The target was a DUF551 domain-containing protein from Klebsiella pneumoniae, with this sequence: MLAAAPHDNPALNSLQSVDSVAGKWIPVSEQMPEVGDIVLTAIGCGVTVGETECTATGFRFFTSVISGRELPATHWMPLPAAPQEVK

The starting design was a 92-residue minibinder: SSMLEKMKEIVEENPELKEIFSQFPEESIEELIEAFGEFSGGMSEEDKLIILIEAIIAAYAREKKKKGAKSFKVSFETKKGKFTLAFPFSRN

The two are predicted to dock like this:
């Protein structure tokens, strides 16, 4: 381990706090959901629900399912799936 | 877990939510609450509660969309007021 490496911040893991949960949050820079998917979105210290849309040029973006406006986000995660079996 | 209990209180007051929430195991809802907490530090407790409920509604709406639904609409009330999610899955 490079314990003396720069960027190891033991005080708060402040630069790494966004990846401390079971890896469910995905940066928009790494991956976007399929167009039409409904997901949780995060930016700053806030979370809301977004739908994935696509521009005419193929860029994917989110709109708020609450307001319908374009929704900036840095991260997203899938919503839980309902059980497939109904009875 | 105290967030789950608060969600249950609202669900009890909103019959449409009872049907929706019955589709999800409590453990899935708890996992959502835990993940939600990572990025929700700037949100009030009530705002967190509302968005969590809306996330479950949206998950249910997504399942309806996969099964061919053209639209979906659900409303619920909290202490802050009435909230509505509506999804036009087909527009044209």
């Amino acid at each position: 381990m490079l314990a003396a490496a720069p960027h190891d911040n033991p005080a708060l893991n402040s630069l790494q706090s966004v990846d401390s949960v079971a890896g469910k949050w995905i940066p928009v820079s790494e991956q976007m959901p399929e167009v039409g998917d409904i997901v949780l979105t995060a930016i700053g210290c806030g979370v809301t629900v977004g739908e994935t849309e696509c521009t005419a040029t193929g860029f994917r973006f989110f709109t708020s399912v609450i307001s319908g406006r374009e929704l900036p986000a840095t991260h997203w995660m899938p919503l839980p799936a309902a059980p497939q079996e109904v009875k | 877990s105290s967030m789950l209990e608060k969600m249950k209180e609202i669900v009890e007051e909103n019959p449409e939510l009872k049907e929706i929430f019955s589709q999800f195991p409590e453990e899935s809802i708890e996992e959502l609450i835990e993940a939600f907490g990572e990025f929700s530090g700037g949100m009030s407790e009530e705002d967190k509660l509302i968005i969590l409920i809306e996330a479950i509604i949206a998950a249910y709406a997504r399942e309806k969309k996969k099964k061919g639904a053209k639209s979906f609409k659900v409303s619920f009330e909290t202490k802050k007021g009435k909230f509505t999610l509506a999804f036009p899955f087909s527009r044209n």

The site on the target combined strand residues, including Ile38, Leu40, Val47, His75 and Met77, with loops bearing Trp25, Cys45, Val65, Ile66 and the stretch from Leu79 to Ala82. The binder's third helix lay across the target's Trp25, Met77 and Val47, while its fourth helix reached Leu40, Ile66 and Leu79. A binder loop met the target's Pro80 to Pro83, and a binder strand met Ile38 and Val65.

All structures here were computed, and every statement about binding is a prediction drawn from the modeled interface rather than a measurement. Each candidate carried one or more substitutions in the binder and was compared with the reference, the best design up to that point.

Ala35→Pro left predicted affinity essentially unchanged. In the third helix, Ala35 had rested against the target's Met77 and formed a backbone hydrogen bond to Trp25. Proline kept both interactions and also reached Gly23. Elsewhere, the binder's Ile51 gained the target's Val47, while its Lys65 lost a hydrogen bond to the Gly36 backbone and a salt bridge to Glu51. The starting design remained the reference.

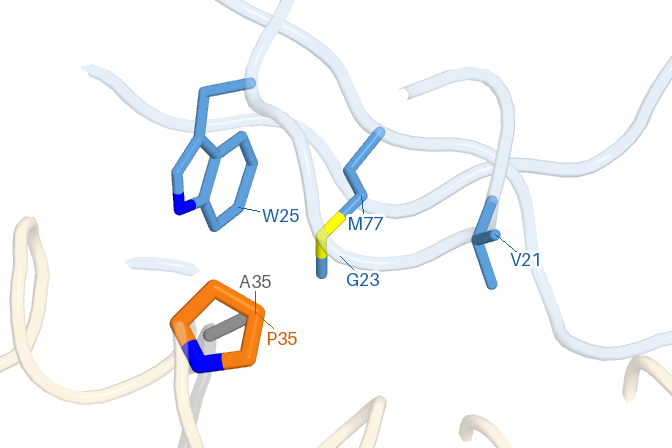
Ala35→Pro near the target's Gly23, Trp25 and Met77, with the old side chain in gray, the new one in orange and target residues in blue. Dashes in these pictures mark polar contacts in a single prediction; the discussion ignores those that don't recur across predictions.

With Glu38→Tyr + Gly42→Leu, predicted binding was about as strong as before. Tyrosine kept the glutamate's contact with the target's Trp25 and extended to Ala22. In the following binder loop, leucine touched the target's Cys45 but lacked the backbone hydrogen bond that glycine had made to it. Added nonpolar contact may have offset the lost bond, and the pair was not kept.

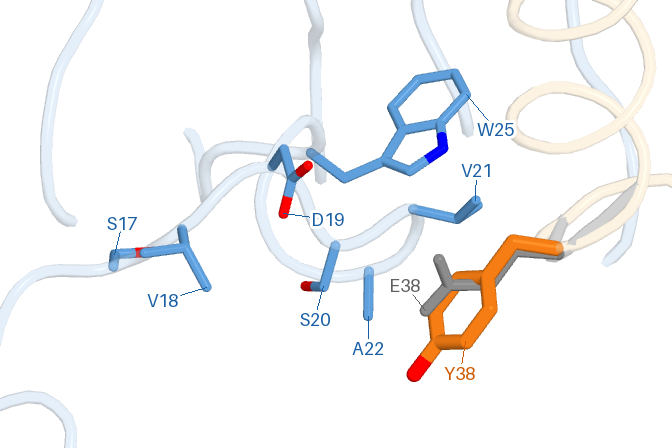
Glu38→Tyr beside the target's Val21, Ala22 and Trp25.

Gln23→His had a neutral predicted effect. Glutamine, in the second helix, only grazed the target's Ala82 and Pro83. Histidine brushed Val86 and Lys87 as well but made no firm contact, and the binder's Pro25 lost its hold on Pro83. The reference stood.

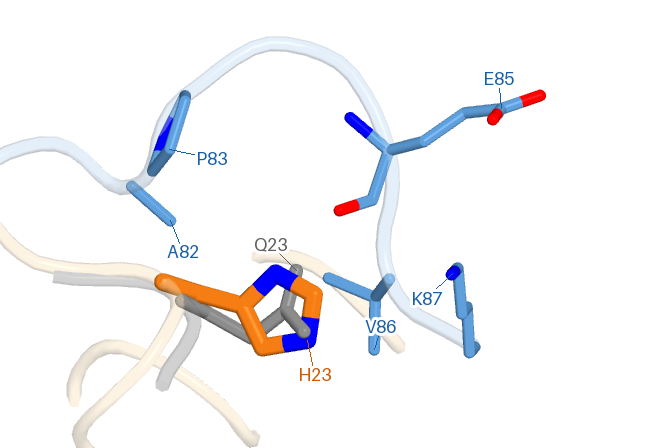
Gln23→His near the target's Ala82, Pro83, Val86 and Lys87.

Ala55→Leu was expected to reduce affinity greatly and was rejected. Alanine's methyl group, on the fourth helix, had sat against the target's Leu40. With leucine, the binder could not be placed reliably on the target, so there were no trustworthy new contacts to examine. A plausible inference is that the helix lay too close to the target here to accept the branched side chain.

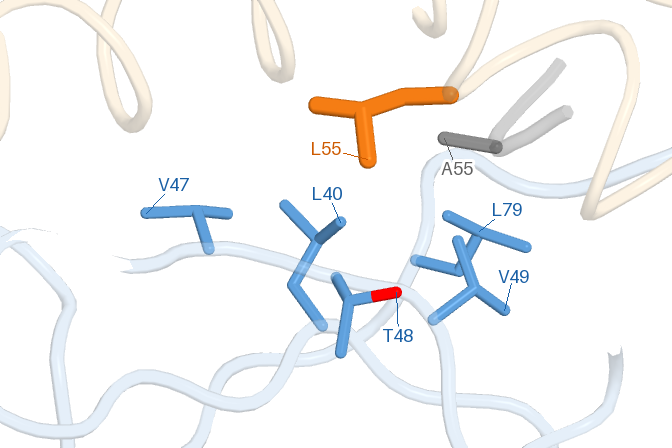
Ala55→Leu with the target's Leu40, Val47, Val49 and Leu79.

Pro25→Met made no appreciable difference to predicted affinity. This loop proline had leaned on the target's Pro83, whereas the more flexible methionine merely skimmed it. The contact apparently contributed little, and the reference stayed as it was.

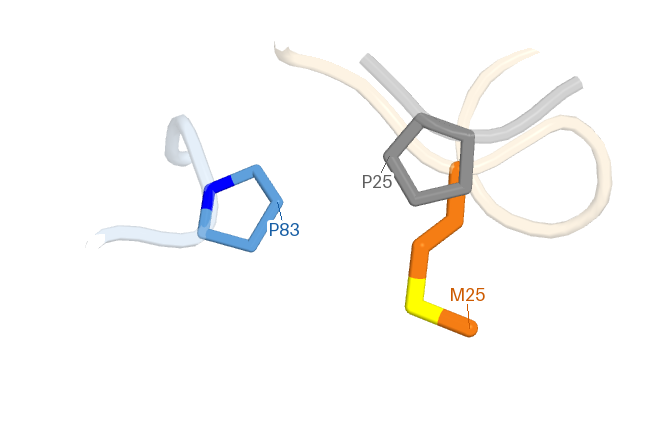
Pro25→Met next to the target's Pro83.

For Lys70→Ser, predicted binding was neither stronger nor weaker. Neither side chain made lasting contact with the target from this loop, consistent with the lack of response to removing a positive charge. The substitution was not adopted.

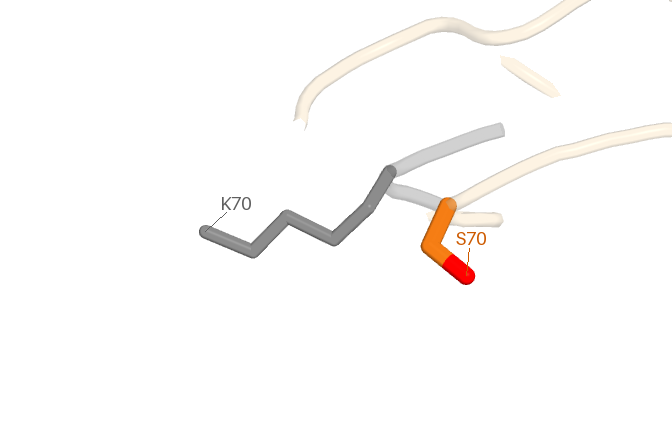
Lys70→Ser, with no target residue close enough to be drawn.

Phe24→Ala + Glu38→Lys decreased predicted affinity. The ring of Phe24 had covered the target's Pro80, Ala81 and Ala82, but alanine only just reached Pro83. Lysine at position 38 loosened the contact with the target's Trp25. The binder's Ala59 also lost Pro80, and its Phe87 lost Ile38. Aromatic rings stack well against proline, so removing this one was a likely cause, although the charge reversal could have contributed. Both substitutions were discarded.

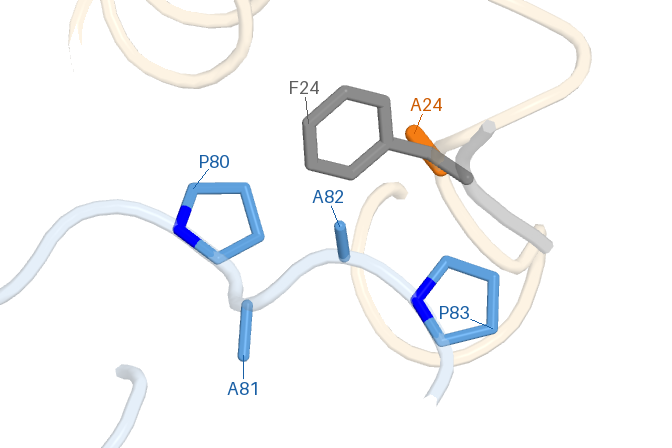
Phe24→Ala against the target's Pro80, Ala81, Ala82 and Pro83.

Phe39→Trp was expected neither to help nor to hurt. From the third helix, phenylalanine had nestled among the target's Trp25, Ala42 and His75, with a backbone hydrogen bond to Gly46. Tryptophan kept the side-chain contacts, added Val47 and bonded to the Gly44 backbone in place of Gly46. Its binder neighbors gave ground: Glu38 lost the target's Trp25, Gly42 lost its bond to Cys45, and Met43 lost Gly46. The larger ring seemed to gain contacts at their expense, and it was not kept.

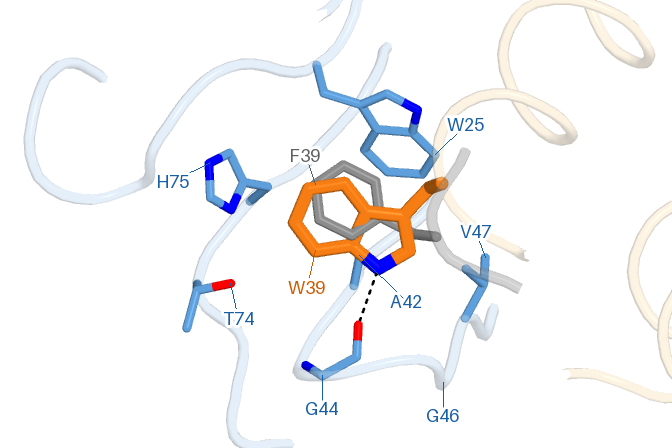
Phe39→Trp among the target's Trp25, Ala42, Gly44, Val47 and His75.

After Glu54→Asn, predicted affinity held level. Both residues touched the target's Ile66 from the fourth helix, suggesting that this contact did not need a negative charge. The binder's Phe87 left the target's Ile38 and Val65, its Phe89 took up Val65, and its Lys65 lost the bond to Gly36. The reference was retained.

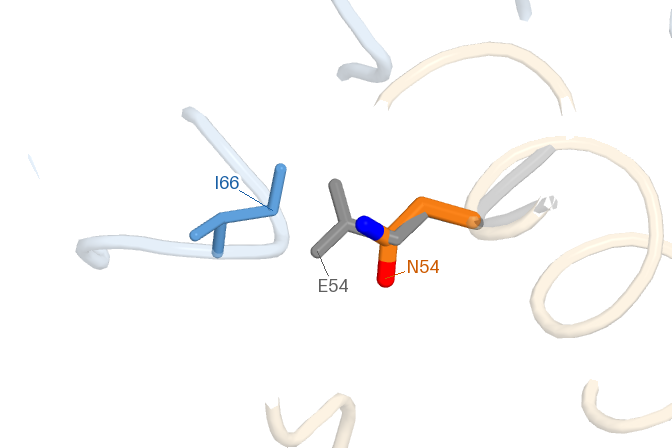
Glu54→Asn beside the target's Ile66.

The predicted effect of Gln23→Leu + Ala35→Met was negligible. Leucine remained on the fringe, just brushing the target's Pro83. Methionine preserved the backbone bond to the target's Trp25 and the contact with Met77, and stretched on to Gly23 and Lys24. As with proline, greater reach from position 35 brought no evident benefit, and the pair was set aside.

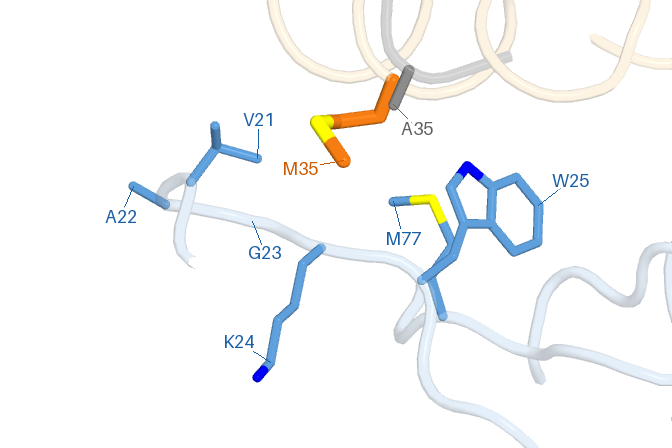
Ala35→Met with the target's Gly23, Lys24, Trp25 and Met77.

Pro25→Tyr + Arg62→Trp gave predicted binding similar to that of the reference. Tyrosine took over the proline's contact with the target's Pro83. Arg62, in the fourth helix, had only glancing contact with the target's Ile38 and Leu79 to Ala81, whereas tryptophan settled against Gly36, Asp37 and Ile38. The contacts did not explain why this closer fit yielded nothing, and neither substitution was carried forward.

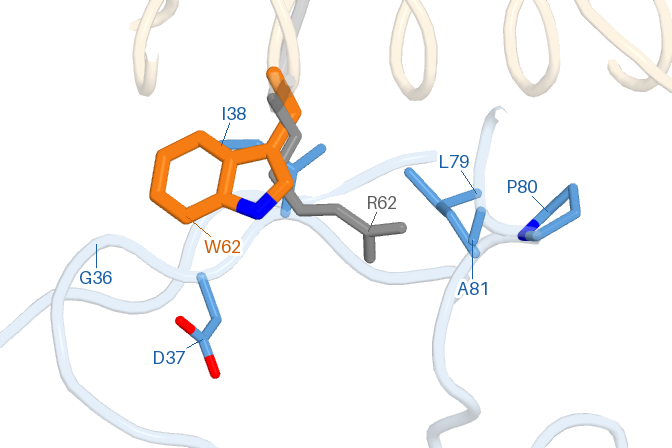
Arg62→Trp near the target's Gly36, Asp37 and Ile38.

Glu54→Phe + Leu85→Met did not noticeably shift predicted affinity. Phenylalanine met the target's Ile66 as glutamate had. In the binder's second strand, methionine came lightly against the target's Val65, where leucine had made no consistent contact. Meanwhile the binder's Lys65 lost its polar links to the target's Gly36 and Glu51. The more hydrophobic partner for Ile66 offered no net advantage in this pairing, so the reference stood.

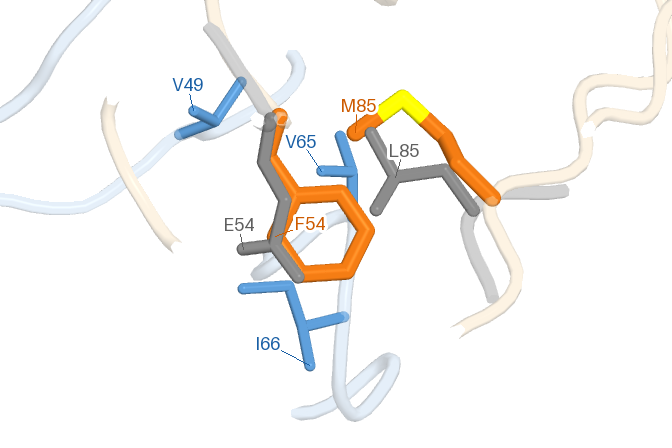
Glu54→Phe + Leu85→Met with the target's Val49, Val65 and Ile66.

With Ala55→Phe, predicted binding was weaker. Where alanine had touched only the target's Leu40, the ring also reached Val39, Val49, Leu79 and Pro80. The binder's Phe36 gained Leu40 and its Ile51 gained Val47, but its Phe24 lost Ala81 and its Lys65 lost both polar links. The added bulk probably disturbed the seating of the binder despite the extra hydrophobic contact. Leucine is smaller yet had fared worse, so shape presumably mattered as well as volume. Alanine was retained.

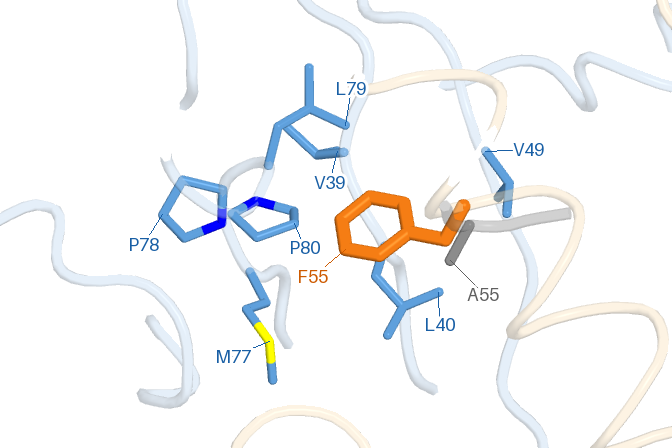
Ala55→Phe among the target's Val39, Leu40, Val49, Leu79 and Pro80.

Glu54→Arg was expected to leave affinity much the same. Arginine kept the contact with the target's Ile66, and the binder's Leu85 moved onto Val65. Tolerance of a full charge reversal suggested that the nonpolar stem of the side chain served Ile66, whatever lay at its tip. The substitution was not kept.

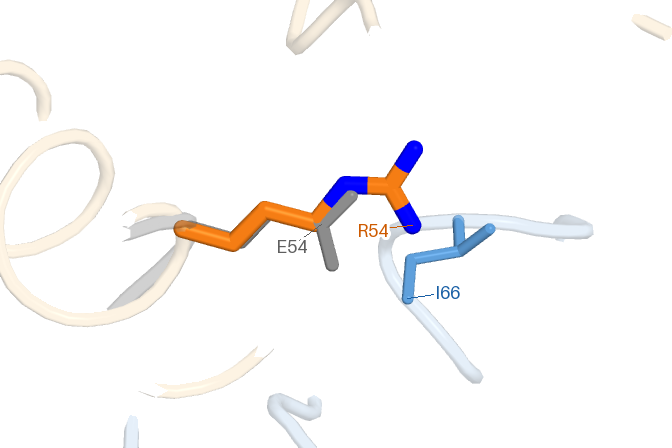
Glu54→Arg beside the target's Ile66.

Glu54→His + Arg62→Gln increased predicted affinity. Histidine maintained the contact with the target's Ile66, and the binder's Leu85 again engaged Val65. Glutamine replaced the loose contacts of arginine by lying against the target's Ile38 and hydrogen bonding to its backbone. An amide suits an exposed strand backbone because it can both donate and accept hydrogen bonds. Since other residues at position 54 had made little difference, and the Leu85 contact had appeared before without benefit, Gln62 was the likelier source of the gain, though neither substitution was tested alone. This candidate became the reference, and both were carried forward.

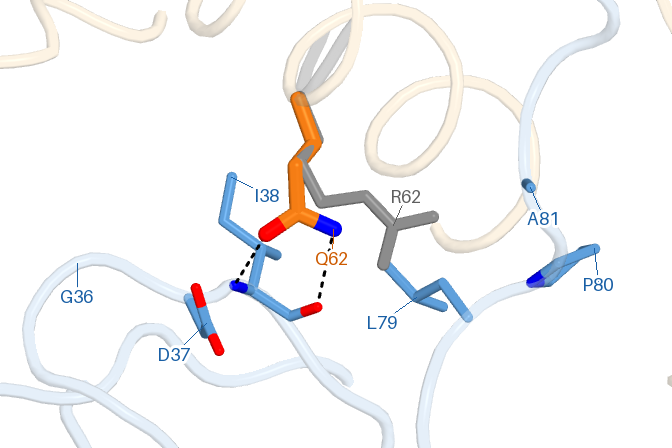
Arg62→Gln with the target's Gly36, Asp37, Ile38 and Leu79.

Against the new reference, the predicted effect of Glu31→Gln + Met43→Lys was negative. Position 31 stayed peripheral, exchanging a faint contact with the target's Lys24 for one with Val21. In the binder loop, Met43 had lain on the target's Gly46 and Val47, whereas lysine only skirted Cys45 and Gly46. The binder's Gly42 lost its backbone bond to Cys45 and its Leu85 left Val65, although its Phe39 gained Val47. Placing a charged side chain by this nonpolar patch was the more probable fault, but the pairing left that unproven. Both were dropped.

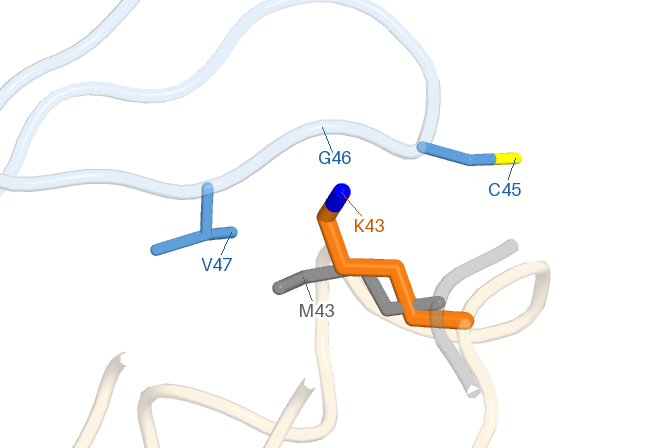
Met43→Lys near the target's Cys45, Gly46 and Val47.

Ala35→Gly + Arg91→Leu left predicted binding roughly where it was. Glycine gave up the contact with the target's Met77 but kept the backbone bond to Trp25, as every residue tried at this position had. Near the binder's C terminus, Arg91 had formed a salt bridge with the target's Glu53 in the reference, and leucine found no stable partner. Neither lost interaction appeared essential, and the reference was unchanged.

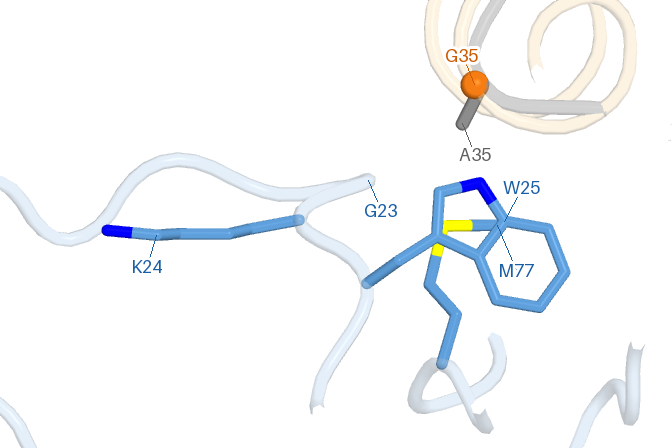
Ala35→Gly beside the target's Trp25 and Met77.

Ala59→Tyr + Glu63→Val was expected to hurt binding. On the fourth helix, Ala59 had fitted against the target's Leu79 and Pro80. Tyrosine kept Leu79 but shifted to Ala81 and Ala82, while position 63 traded Ala82 for Val86. The binder's Phe24 lost Pro80 and Ala81, and its Lys65 lost the Gly36 bond. New contacts from the binder's Phe36 to Leu40 and Phe89 to Val65 did not compensate. Tyrosine may have crowded Phe24 off the target loop, though valine could share the blame. The pair was rejected.

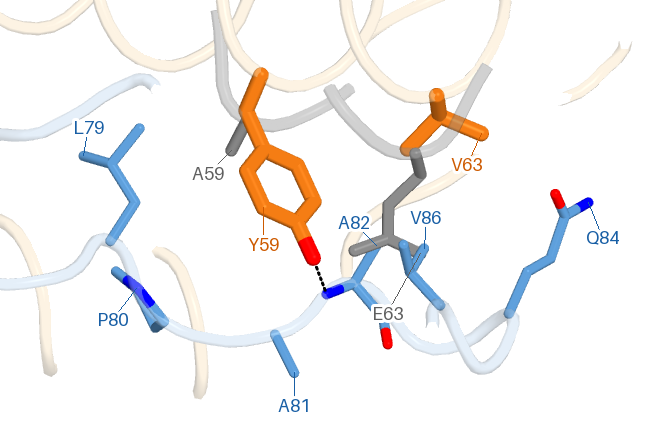
Ala59→Tyr + Glu63→Val along the target's Leu79 to Ala82 and Val86.

For Phe39→Met, predicted binding was stronger. Methionine preserved the contacts with the target's Trp25, Ala42 and His75 and the backbone bond to Gly46. The binder's Glu38 lost Trp25, but in the adjoining loop its Ser40 gained the target's Val47 and its Gly41 formed a new backbone hydrogen bond with Cys45. The slimmer, flexible side chain probably filled the same space while letting the loop settle closer. That reading also fitted tryptophan, whose extra bulk had cost loop contacts. This candidate became the reference.

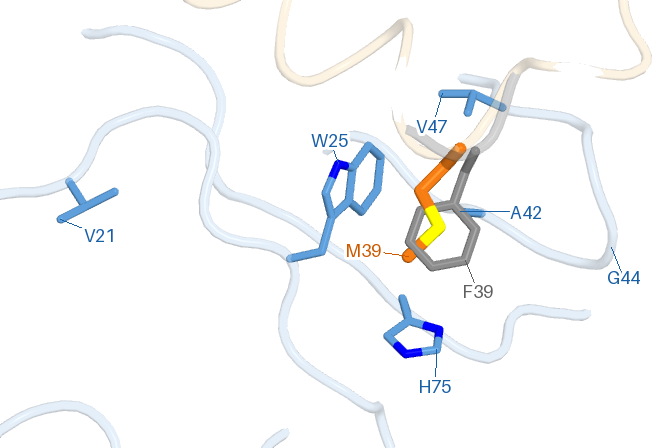
Phe39→Met among the target's Trp25, Ala42, Val47 and His75.

The best design overall therefore carried Phe39→Met + Glu54→His + Arg62→Gln. Its interface was modeled with confidence, and its predicted binding was far stronger than that of the starting design. Its sequence was: SSMLEKMKEIVEENPELKEIFSQFPEESIEELIEAFGEMSGGMSEEDKLIILIHAIIAAYAQEKKKKGAKSFKVSFETKKGKFTLAFPFSRN

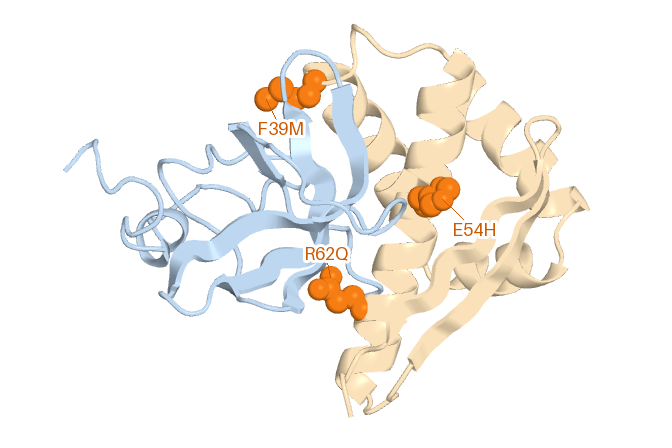
The final complex, with the target in pale blue, the binder in pale orange and the side chains that differ from the start as orange spheres.

For this target, the predictions favored close nonpolar contact supported by hydrogen bonds to the target's backbone. At binder position 39, they preferred flexible methionine to an aromatic ring among the target's Trp25, Ala42 and His75. The adjoining binder loop bonded to the target's Cys45 through Gly41 and Gly42 and covered Val47 with Ser40 and Met43. Glutamine at binder position 62, bonded to the target's Ile38 backbone, was favored together with histidine at 54, although the latter position accepted varied side chains against Ile66. On the other side of the site, the predictions supported keeping the binder's Phe24 over the target's Pro80 to Ala82, with alanine at positions 55 and 59.

The clearest thing to avoid was bulk at binder position 55. Candidates that enlarged Ala59, removed the Phe24 ring or put a charge in place of Met43 also had weaker predicted binding, though each carried a second substitution. Changes at binder positions 23, 25, 35, 70 and 91 offered little, and wider contact alone was a poor guide. The predictions favored side chains that fitted their own place while leaving their neighbors seated on the target.